Swapping residues in an antibody against a Lacal_2735 family protein

The target is a Lacal_2735 family protein from Nonlabens dokdonensis.

Target sequence: MLTMQKNPDTFHTDLTQLERLEKRYCSLMKQSFEAALKDRDYSDALNDKALEIKEDIDLIRSKICSD

Starting antibody Fv, numbered sequentially along each chain: VH: EVQLQQSGPELVKPGASVKISCKASGYNINDHAMNWVKQSHGKNLEWIGLIIPDADATRYNQKFKGKATLTVDKSSRTAYMELLSLTSEDSAVYYCARSDIDESFFDVWGAGTTVTVSS VL: DIQMTQTTSSLSASLGDRVTISCRASQDISNRLHWYQQKPDGTVNLLIFYASKLHSGVPSRFSGSGSGTDYSLTISNLEQEDIATYFCQQDYSPPRTFGGGTKLEIK

Co-folded model of the target and the binder:
Amino acid sequence: MLTMQKNPDTFHTDLTQLERLEKRYCSLMKQSFEAALKDRDYSDALNDKALEIKEDIDLIRSKICSD
Amino acid sequence: EVQLQQSGPELVKPGASVKISCKASGYNINDHAMNWVKQSHGKNLEWIGLIIPDADATRYNQKFKGKATLTVDKSSRTAYMELLSLTSEDSAVYYCARSDIDESFFDVWGAGTTVTVSS
Amino acid sequence: DIQMTQTTSSLSASLGDRVTISCRASQDISNRLHWYQQKPDGTVNLLIFYASKLHSGVPSRFSGSGSGTDYSLTISNLEQEDIATYFCQQDYSPPRTFGGGTKLEIK
Repeated sequence: MLTMQKNPDTFHTDLTQLERLEKRYCSLMKQSFEAALKDRDYSDALNDKALEIKEDIDLIRSKICSD
Repeated sequence: EVQLQQSGPELVKPGASVKISCKASGYNINDHAMNWVKQSHGKNLEWIGLIIPDADATRYNQKFKGKATLTVDKSSRTAYMELLSLTSEDSAVYYCARSDIDESFFDVWGAGTTVTVSS
Repeated sequence: DIQMTQTTSSLSASLGDRVTISCRASQDISNRLHWYQQKPDGTVNLLIFYASKLHSGVPSRFSGSGSGTDYSLTISNLEQEDIATYFCQQDYSPPRTFGGGTKLEIK
């Protein structure tokens, strides 16, 4: 029966983390796309990691938007 | 402060292997790539390849496939390069150098590791 | 592979001089050209990235210019600490390749 309330410090931390993850996601996707035709295994490894980061991004966005 | 700390000089025999290290500090290694560069005769620079710790992904210059193996230990924040089947042509100074994942200008360099293959 | 050519292998200049170091690519590299300084002790520093952007902490007497295949590094008001070898590098197409270097000495 505890009420989970947004702490202003937690909200700022979540936004900062979201921004960093989105930048990593973009960097991995750009490099994956660049390498797709010349180095497929390298490209696939970057894409797989980017998809993993996408899940973390979605989780943080869901947390921020609930309540 | 961002630093790359390389292991000390190596004197090795022909046919042997050597593994040199590059310890990163002052930044999150998952946000960057680690590159390796060979300098022959104090002049010629050649890009060997890179590793992206976040994705555990490697990319090699074709010239060094089969010669160099790049790995990273994330817990110790240390990148490694192993050189196989050494010859006198492998005698060089080897640098580790940091870049962004999607850009390859090298903004931080290690001090270099001299590898000498005895004749 | 993209060849990077620095035709001048060594230069001699006086303190206070303006020096220009050239780098030519074997094809258009769309300003994906970077400059490094290697001090005599082996220390390597990034000077310029994307042809003309000054890296943080680099003195403003260093500047870069050029486009397409032809690029230059300019050092104005040469100082003793500028004794070094200067390398260009492209990242337009893998593998990343370097020029042969230009050694700068102060006479």

All structures and binding effects here are computer predictions, not measurements.

1. What does heavy-chain N30I do to the starting design? Result: The swap is predicted to be neutral and is not kept. In CDR-H1, N30 only grazes target R24. The isoleucine brushes R20 as well and the pose shifts, but such glancing contact seems to add little.

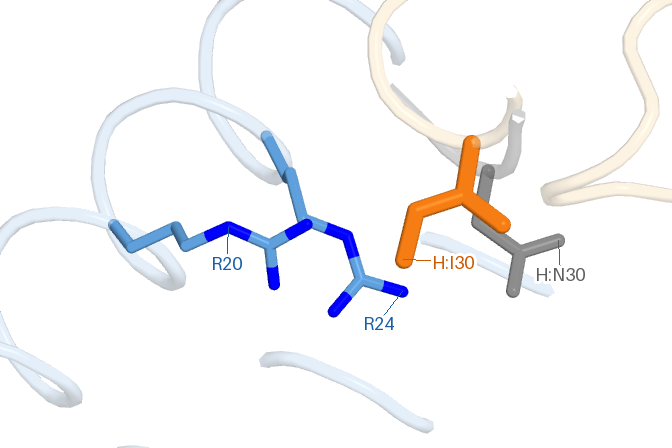
Heavy-chain N30I beside target R20 and R24, with the old side chain gray, the new one orange and target residues blue. Throughout, dashed lines are the polar contacts of just the one model drawn; some don't hold up in repeat predictions, and the text doesn't count them.

2. How does heavy-chain N30G + L50F fare? Result: It ranks lower than the starting design. L50, in CDR-H2, normally rests against target Y42, but the mutant has no reliably modelled pose. Phenylalanine may crowd the tyrosine, or glycine may loosen CDR-H1.

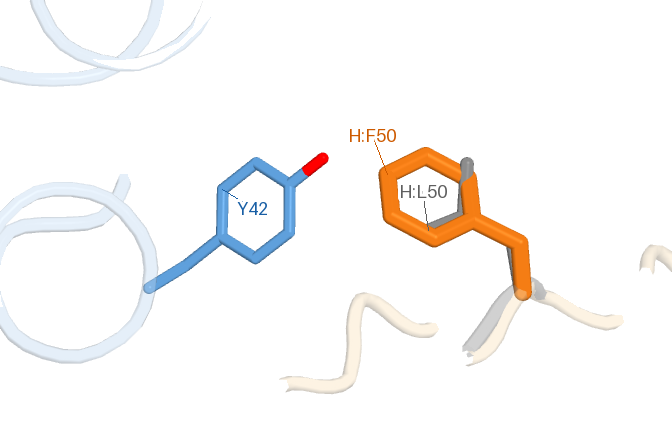
Heavy-chain L50F and target Y42, with the mutant overlaid on the earlier pose.

3. What about heavy-chain A55L + E103Y? Result: This mutant is predicted to bind much more weakly. A55, in CDR-H2, sits against target L46 and K49, while E103, in CDR-H3, has no lasting contact. Both swaps add bulk, but with the new pose uncertain, neither can be singled out.

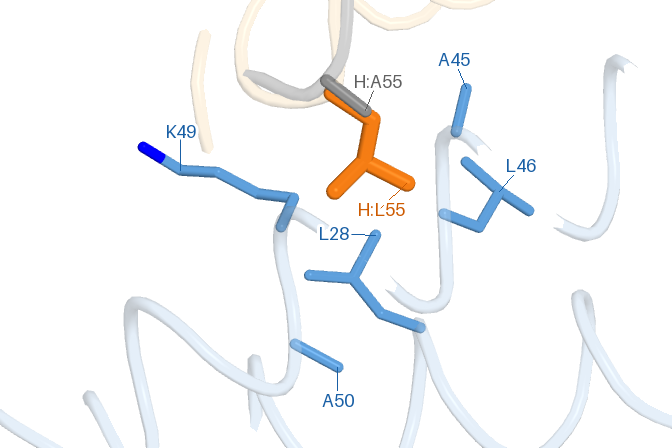
Heavy-chain A55L near target L28, L46 and K49, overlaid on the earlier pose.

4. What is the effect of heavy-chain D54A + I101E? Result: The pair is predicted to be strongly deleterious, and no dependable pose emerges. Alanine gives up the salt bridges from CDR-H2 D54 to target R24 and K49. Glutamate puts a charge where CDR-H3 I101 lay against target S27 and L28, probably a poor match for that uncharged patch.

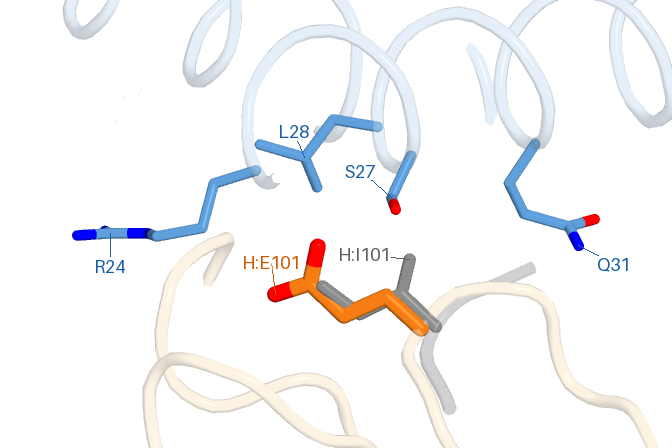
Heavy-chain I101E near target R24, S27 and L28, overlaid on the earlier pose.

5. Where does heavy-chain A57Y + D102T rank? Result: It ranks far lower, and its placement is unresolved. A57, in CDR-H2, lies against target Y42, where a large ring may not fit. Threonine also removes the negative charge of CDR-H3 D102 from beside target S27 and K30, so either swap could be responsible.

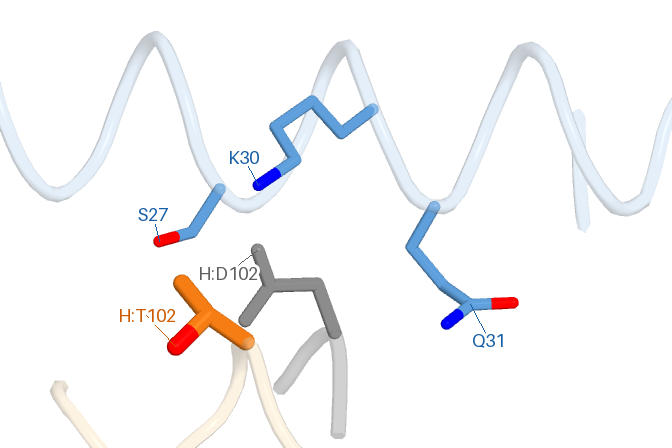
Heavy-chain D102T near target S27, K30 and Q31, overlaid on the earlier pose.

6. What does heavy-chain I52Y do? Result: It is predicted to weaken binding. I52, in CDR-H2, makes hydrophobic contact with target Y42 and L46, and the tyrosine mutant cannot be placed with confidence. As the only change, it suggests that this spot suits a compact aliphatic side chain better than a long ring with a polar tip.

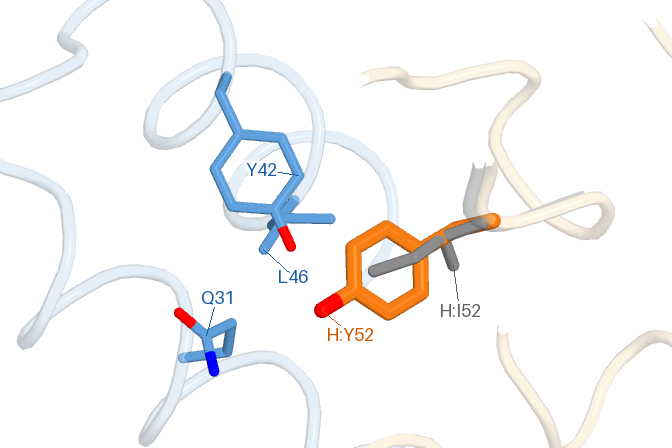
Heavy-chain I52Y near target Q31, Y42 and L46, overlaid on the earlier pose.

7. How does heavy-chain N30T + I101R compare? Result: The mutant ranks lower, with no trustworthy pose. Arginine replaces the hydrophobic contact with target S27 and L28 by a positive charge near target R24. Repulsion is plausible, though the threonine at the edge of the interface may contribute.

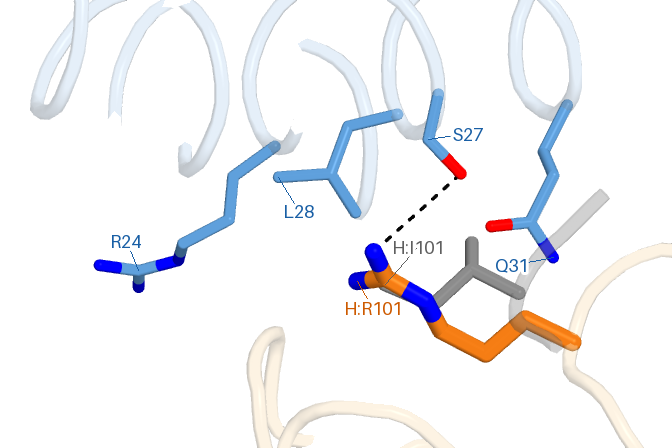
Heavy-chain I101R with target R24, S27, L28 and Q31.

8. What follows from heavy-chain A55I + D102N? Result: The ranking is about the same, so the starting design stays. I55 meets target L28 and L46 instead of L46 and K49, and N102 leaves S27 and K30 to hydrogen-bond with K38. Heavy-chain L50 now touches target D41, S104 touches D39, and R59 forms a salt bridge with D48. This looks like a different arrangement of similar merit.

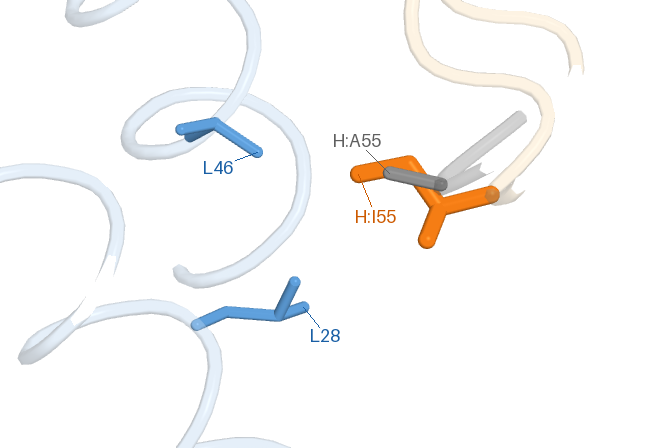
Heavy-chain A55I with target L28 and L46, the old binder overlaid on the new pose.

9. What does heavy-chain T58I + light-chain R96K do? Result: It ranks higher and becomes the best design so far. CDR-H2 position 58 only skims target Y42 before and after, and CDR-L3 position 96 has no steady contact either way. The pose shifts: heavy-chain I101 gains target R24, D102 hydrogen-bonds to S27, and I52 loses L46. The swapped residues' own contacts do not explain the gain, which may be indirect.

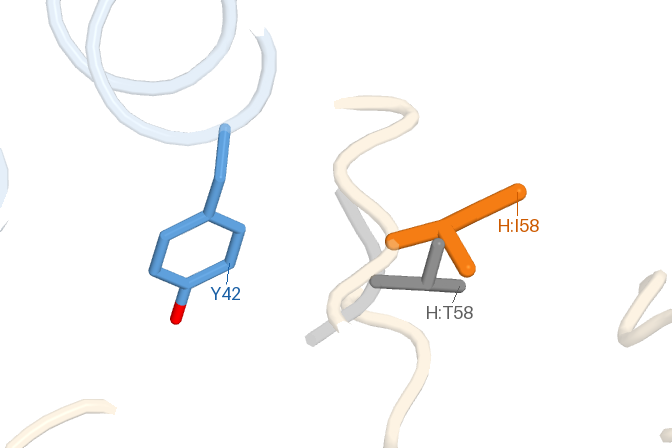
Heavy-chain T58I beside target Y42.

10. What happens with heavy-chain D54N + R59K? Result: Binding is predicted to be much weaker than for the best design so far, and the pose is uncertain. Asparagine cannot keep the salt bridges to target R24 and K49. R59, in CDR-H2, pairs with target D39 and lies against Y42. Lysine keeps its charge but lacks the flat guanidinium group that may suit both partners.

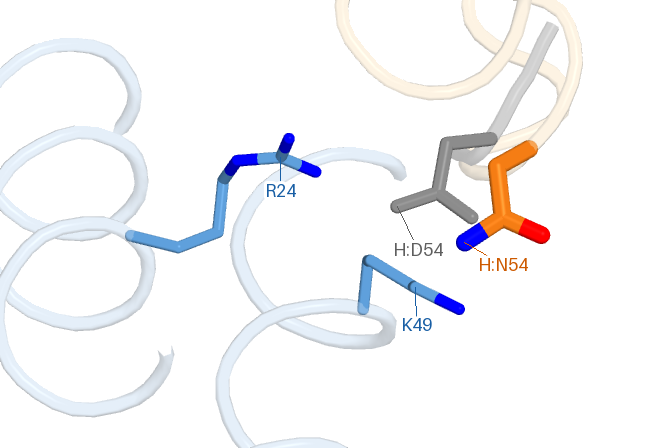
Heavy-chain D54N near target R24 and K49, overlaid on the earlier pose.

11. How does heavy-chain L50V + I52M rank? Result: It comes out far lower, without a reliable pose. Both original residues press on target Y42. Valine is shorter and methionine longer and more flexible, so although both are hydrophobic, shape appears to matter around this ring.

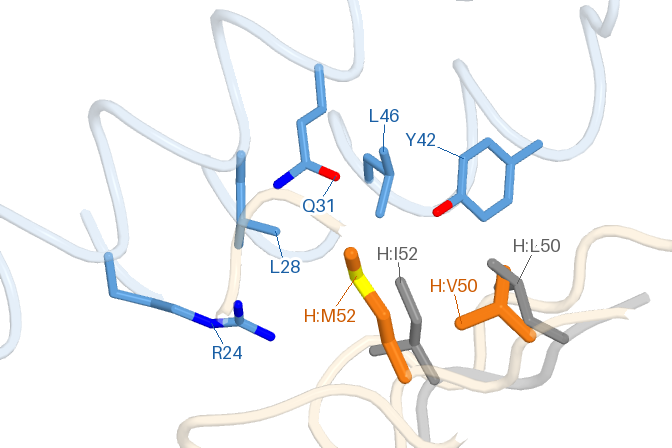
Heavy-chain L50V + I52M with target residues including Q31, Y42 and L46.

12. What does heavy-chain D54A + I101E do in the current background? Result: Again it is predicted to weaken binding greatly, and no firm pose is found. The D54 salt bridges are removed as before. I101 now lies against target R24, but placing an opposite charge there does not rescue the pair.

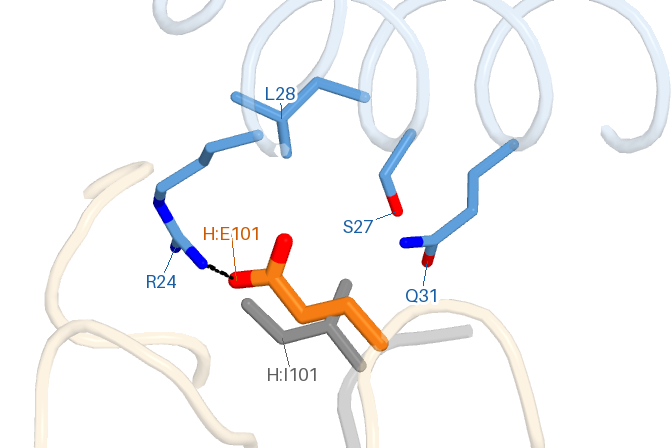
Heavy-chain I101E with target R24, S27, L28 and Q31.

13. What about heavy-chain I101L? Result: The swap is predicted to strengthen binding and is carried forward. Leucine keeps the contact with target R24 and adds L28. Heavy-chain A55 gains target L46, D102 forms a backbone hydrogen bond with Q31, and E103 settles against Q31. Leucine branches farther from the backbone than isoleucine, which may seat CDR-H3 better on this helix.

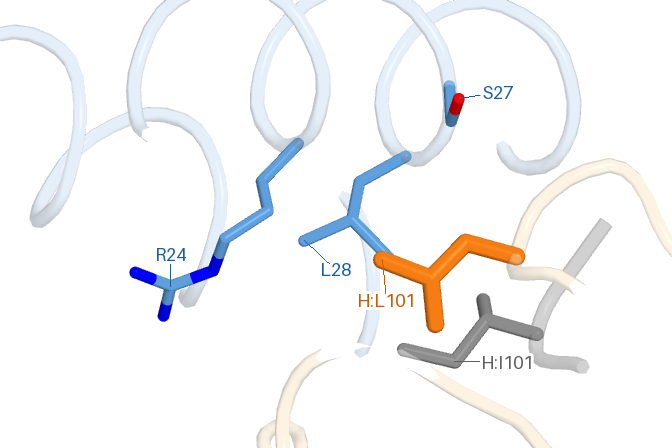
Heavy-chain I101L with target R24, S27 and L28.

14. How does heavy-chain N30T + A55I fare? Result: It ranks far below the best design so far, with no convincing pose. N30 only brushes target R20 and R24, whereas A55 sits against L46 and K49. Isoleucine was tolerated in mutant 8, but with rearranged contacts, so it may not fit this pose. The threonine could also be at fault.

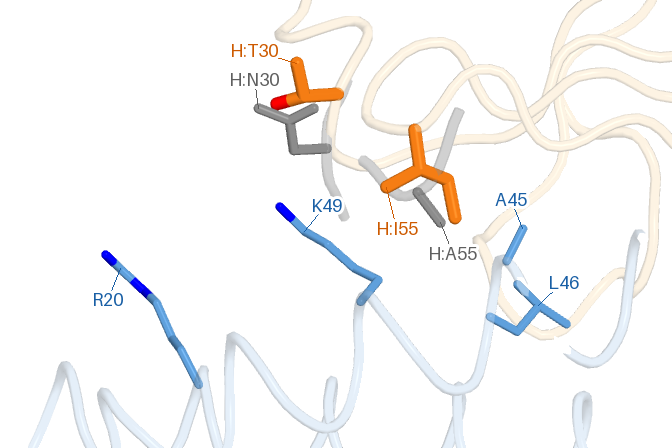
Heavy-chain N30T + A55I with target R20, A45, L46 and K49.

15. What is the effect of heavy-chain N28D? Result: It is predicted to be neutral and is left out. In CDR-H1, a faint contact with target R20 becomes a salt bridge. An exposed charge pair competes with water, which may be why it earns so little.

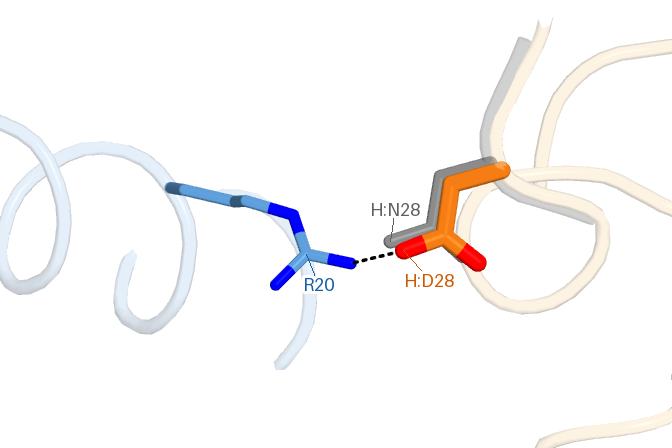
Heavy-chain N28D beside target R20.

16. What does heavy-chain D54L + light-chain S93D do? Result: This mutant is predicted to bind more tightly and becomes the best design so far. L54 trades the salt bridges for packing against target R24, L28, K49 and I53, a patch where the carbon stems of arginine and lysine can offer hydrophobic surface. CDR-L3 position 93, previously without steady contact, forms a salt bridge with target K38. Meanwhile heavy-chain L101 exchanges L28 for S27, and D31 loses a salt bridge with R20. Either swap could drive the gain, but position 54 evidently need not be acidic.

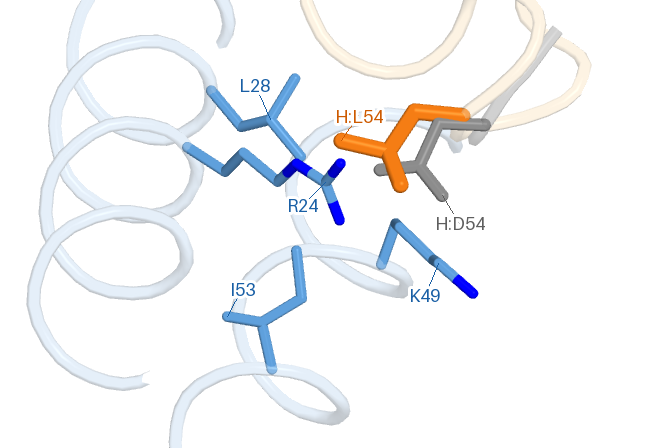
Heavy-chain D54L with target R24, L28, K49 and I53.

17. Where does heavy-chain N28D + D31Q rank? Result: It falls far lower. D28 gains a salt bridge with target R24, but CDR-H1 position 31 loses its own, and glutamine only grazes R20 and R24. Heavy-chain D102 and E103 also lose their contacts with target Q31, and E103 its hydrogen bond to Y42. Since N28D alone was neutral in an earlier background, D31Q is the likelier cause.

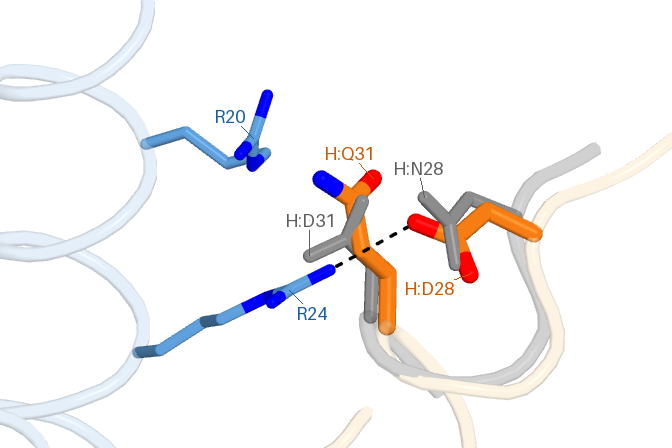
Heavy-chain N28D + D31Q with target R20 and R24.

The best design overall is mutant 16, which carries heavy-chain D54L + T58I + I101L and light-chain S93D + R96K. It ranks far higher than the starting design, and its interface is predicted with confidence.

Final sequence: VH: EVQLQQSGPELVKPGASVKISCKASGYNINDHAMNWVKQSHGKNLEWIGLIIPLADAIRYNQKFKGKATLTVDKSSRTAYMELLSLTSEDSAVYYCARSDLDESFFDVWGAGTTVTVSS VL: DIQMTQTTSSLSASLGDRVTISCRASQDISNRLHWYQQKPDGTVNLLIFYASKLHSGVPSRFSGSGSGTDYSLTISNLEQEDIATYFCQQDYDPPKTFGGGTKLEIK

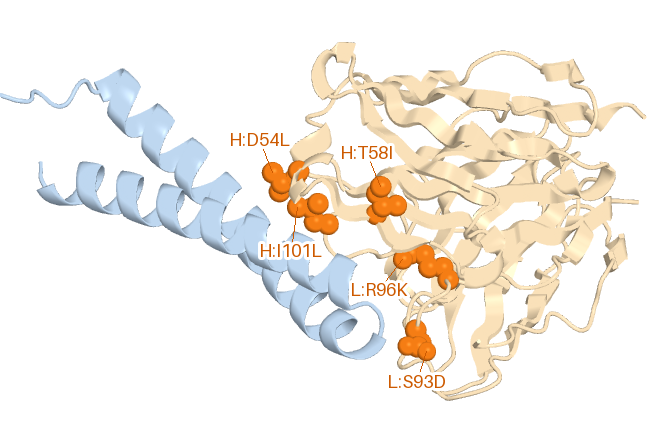
The final complex, with the target pale blue, the binder pale orange and the changed side chains as orange spheres.

What does this target want from a binder? The predictions favor aliphatic side chains of the right shape on its largely helical surface. Around target Y42 and L46, they favor heavy-chain L50, I52 and small alanines at 55 and 57. Leucine at heavy-chain 54 covers target R24, L28, K49 and I53, and leucine at 101 lies against R24 and S27.

Around this core, the favored design matches charges: heavy-chain D31 with target R24, heavy-chain R59 with D39, and light-chain D93 with K38, which also takes a backbone hydrogen bond from light-chain P94. Heavy-chain D102 and E103 add hydrogen bonds to target S27, Q31 and Y42.

The predictions disfavor tyrosine at heavy-chain 52. On the weaker evidence of paired swaps, they also argue against rings at heavy-chain 50 or 57, a charge at 101, alanine or asparagine at 54, and removing the acid at 31. An extra contact at the rim, as at heavy-chain 28 or 30, brings no predicted benefit by itself.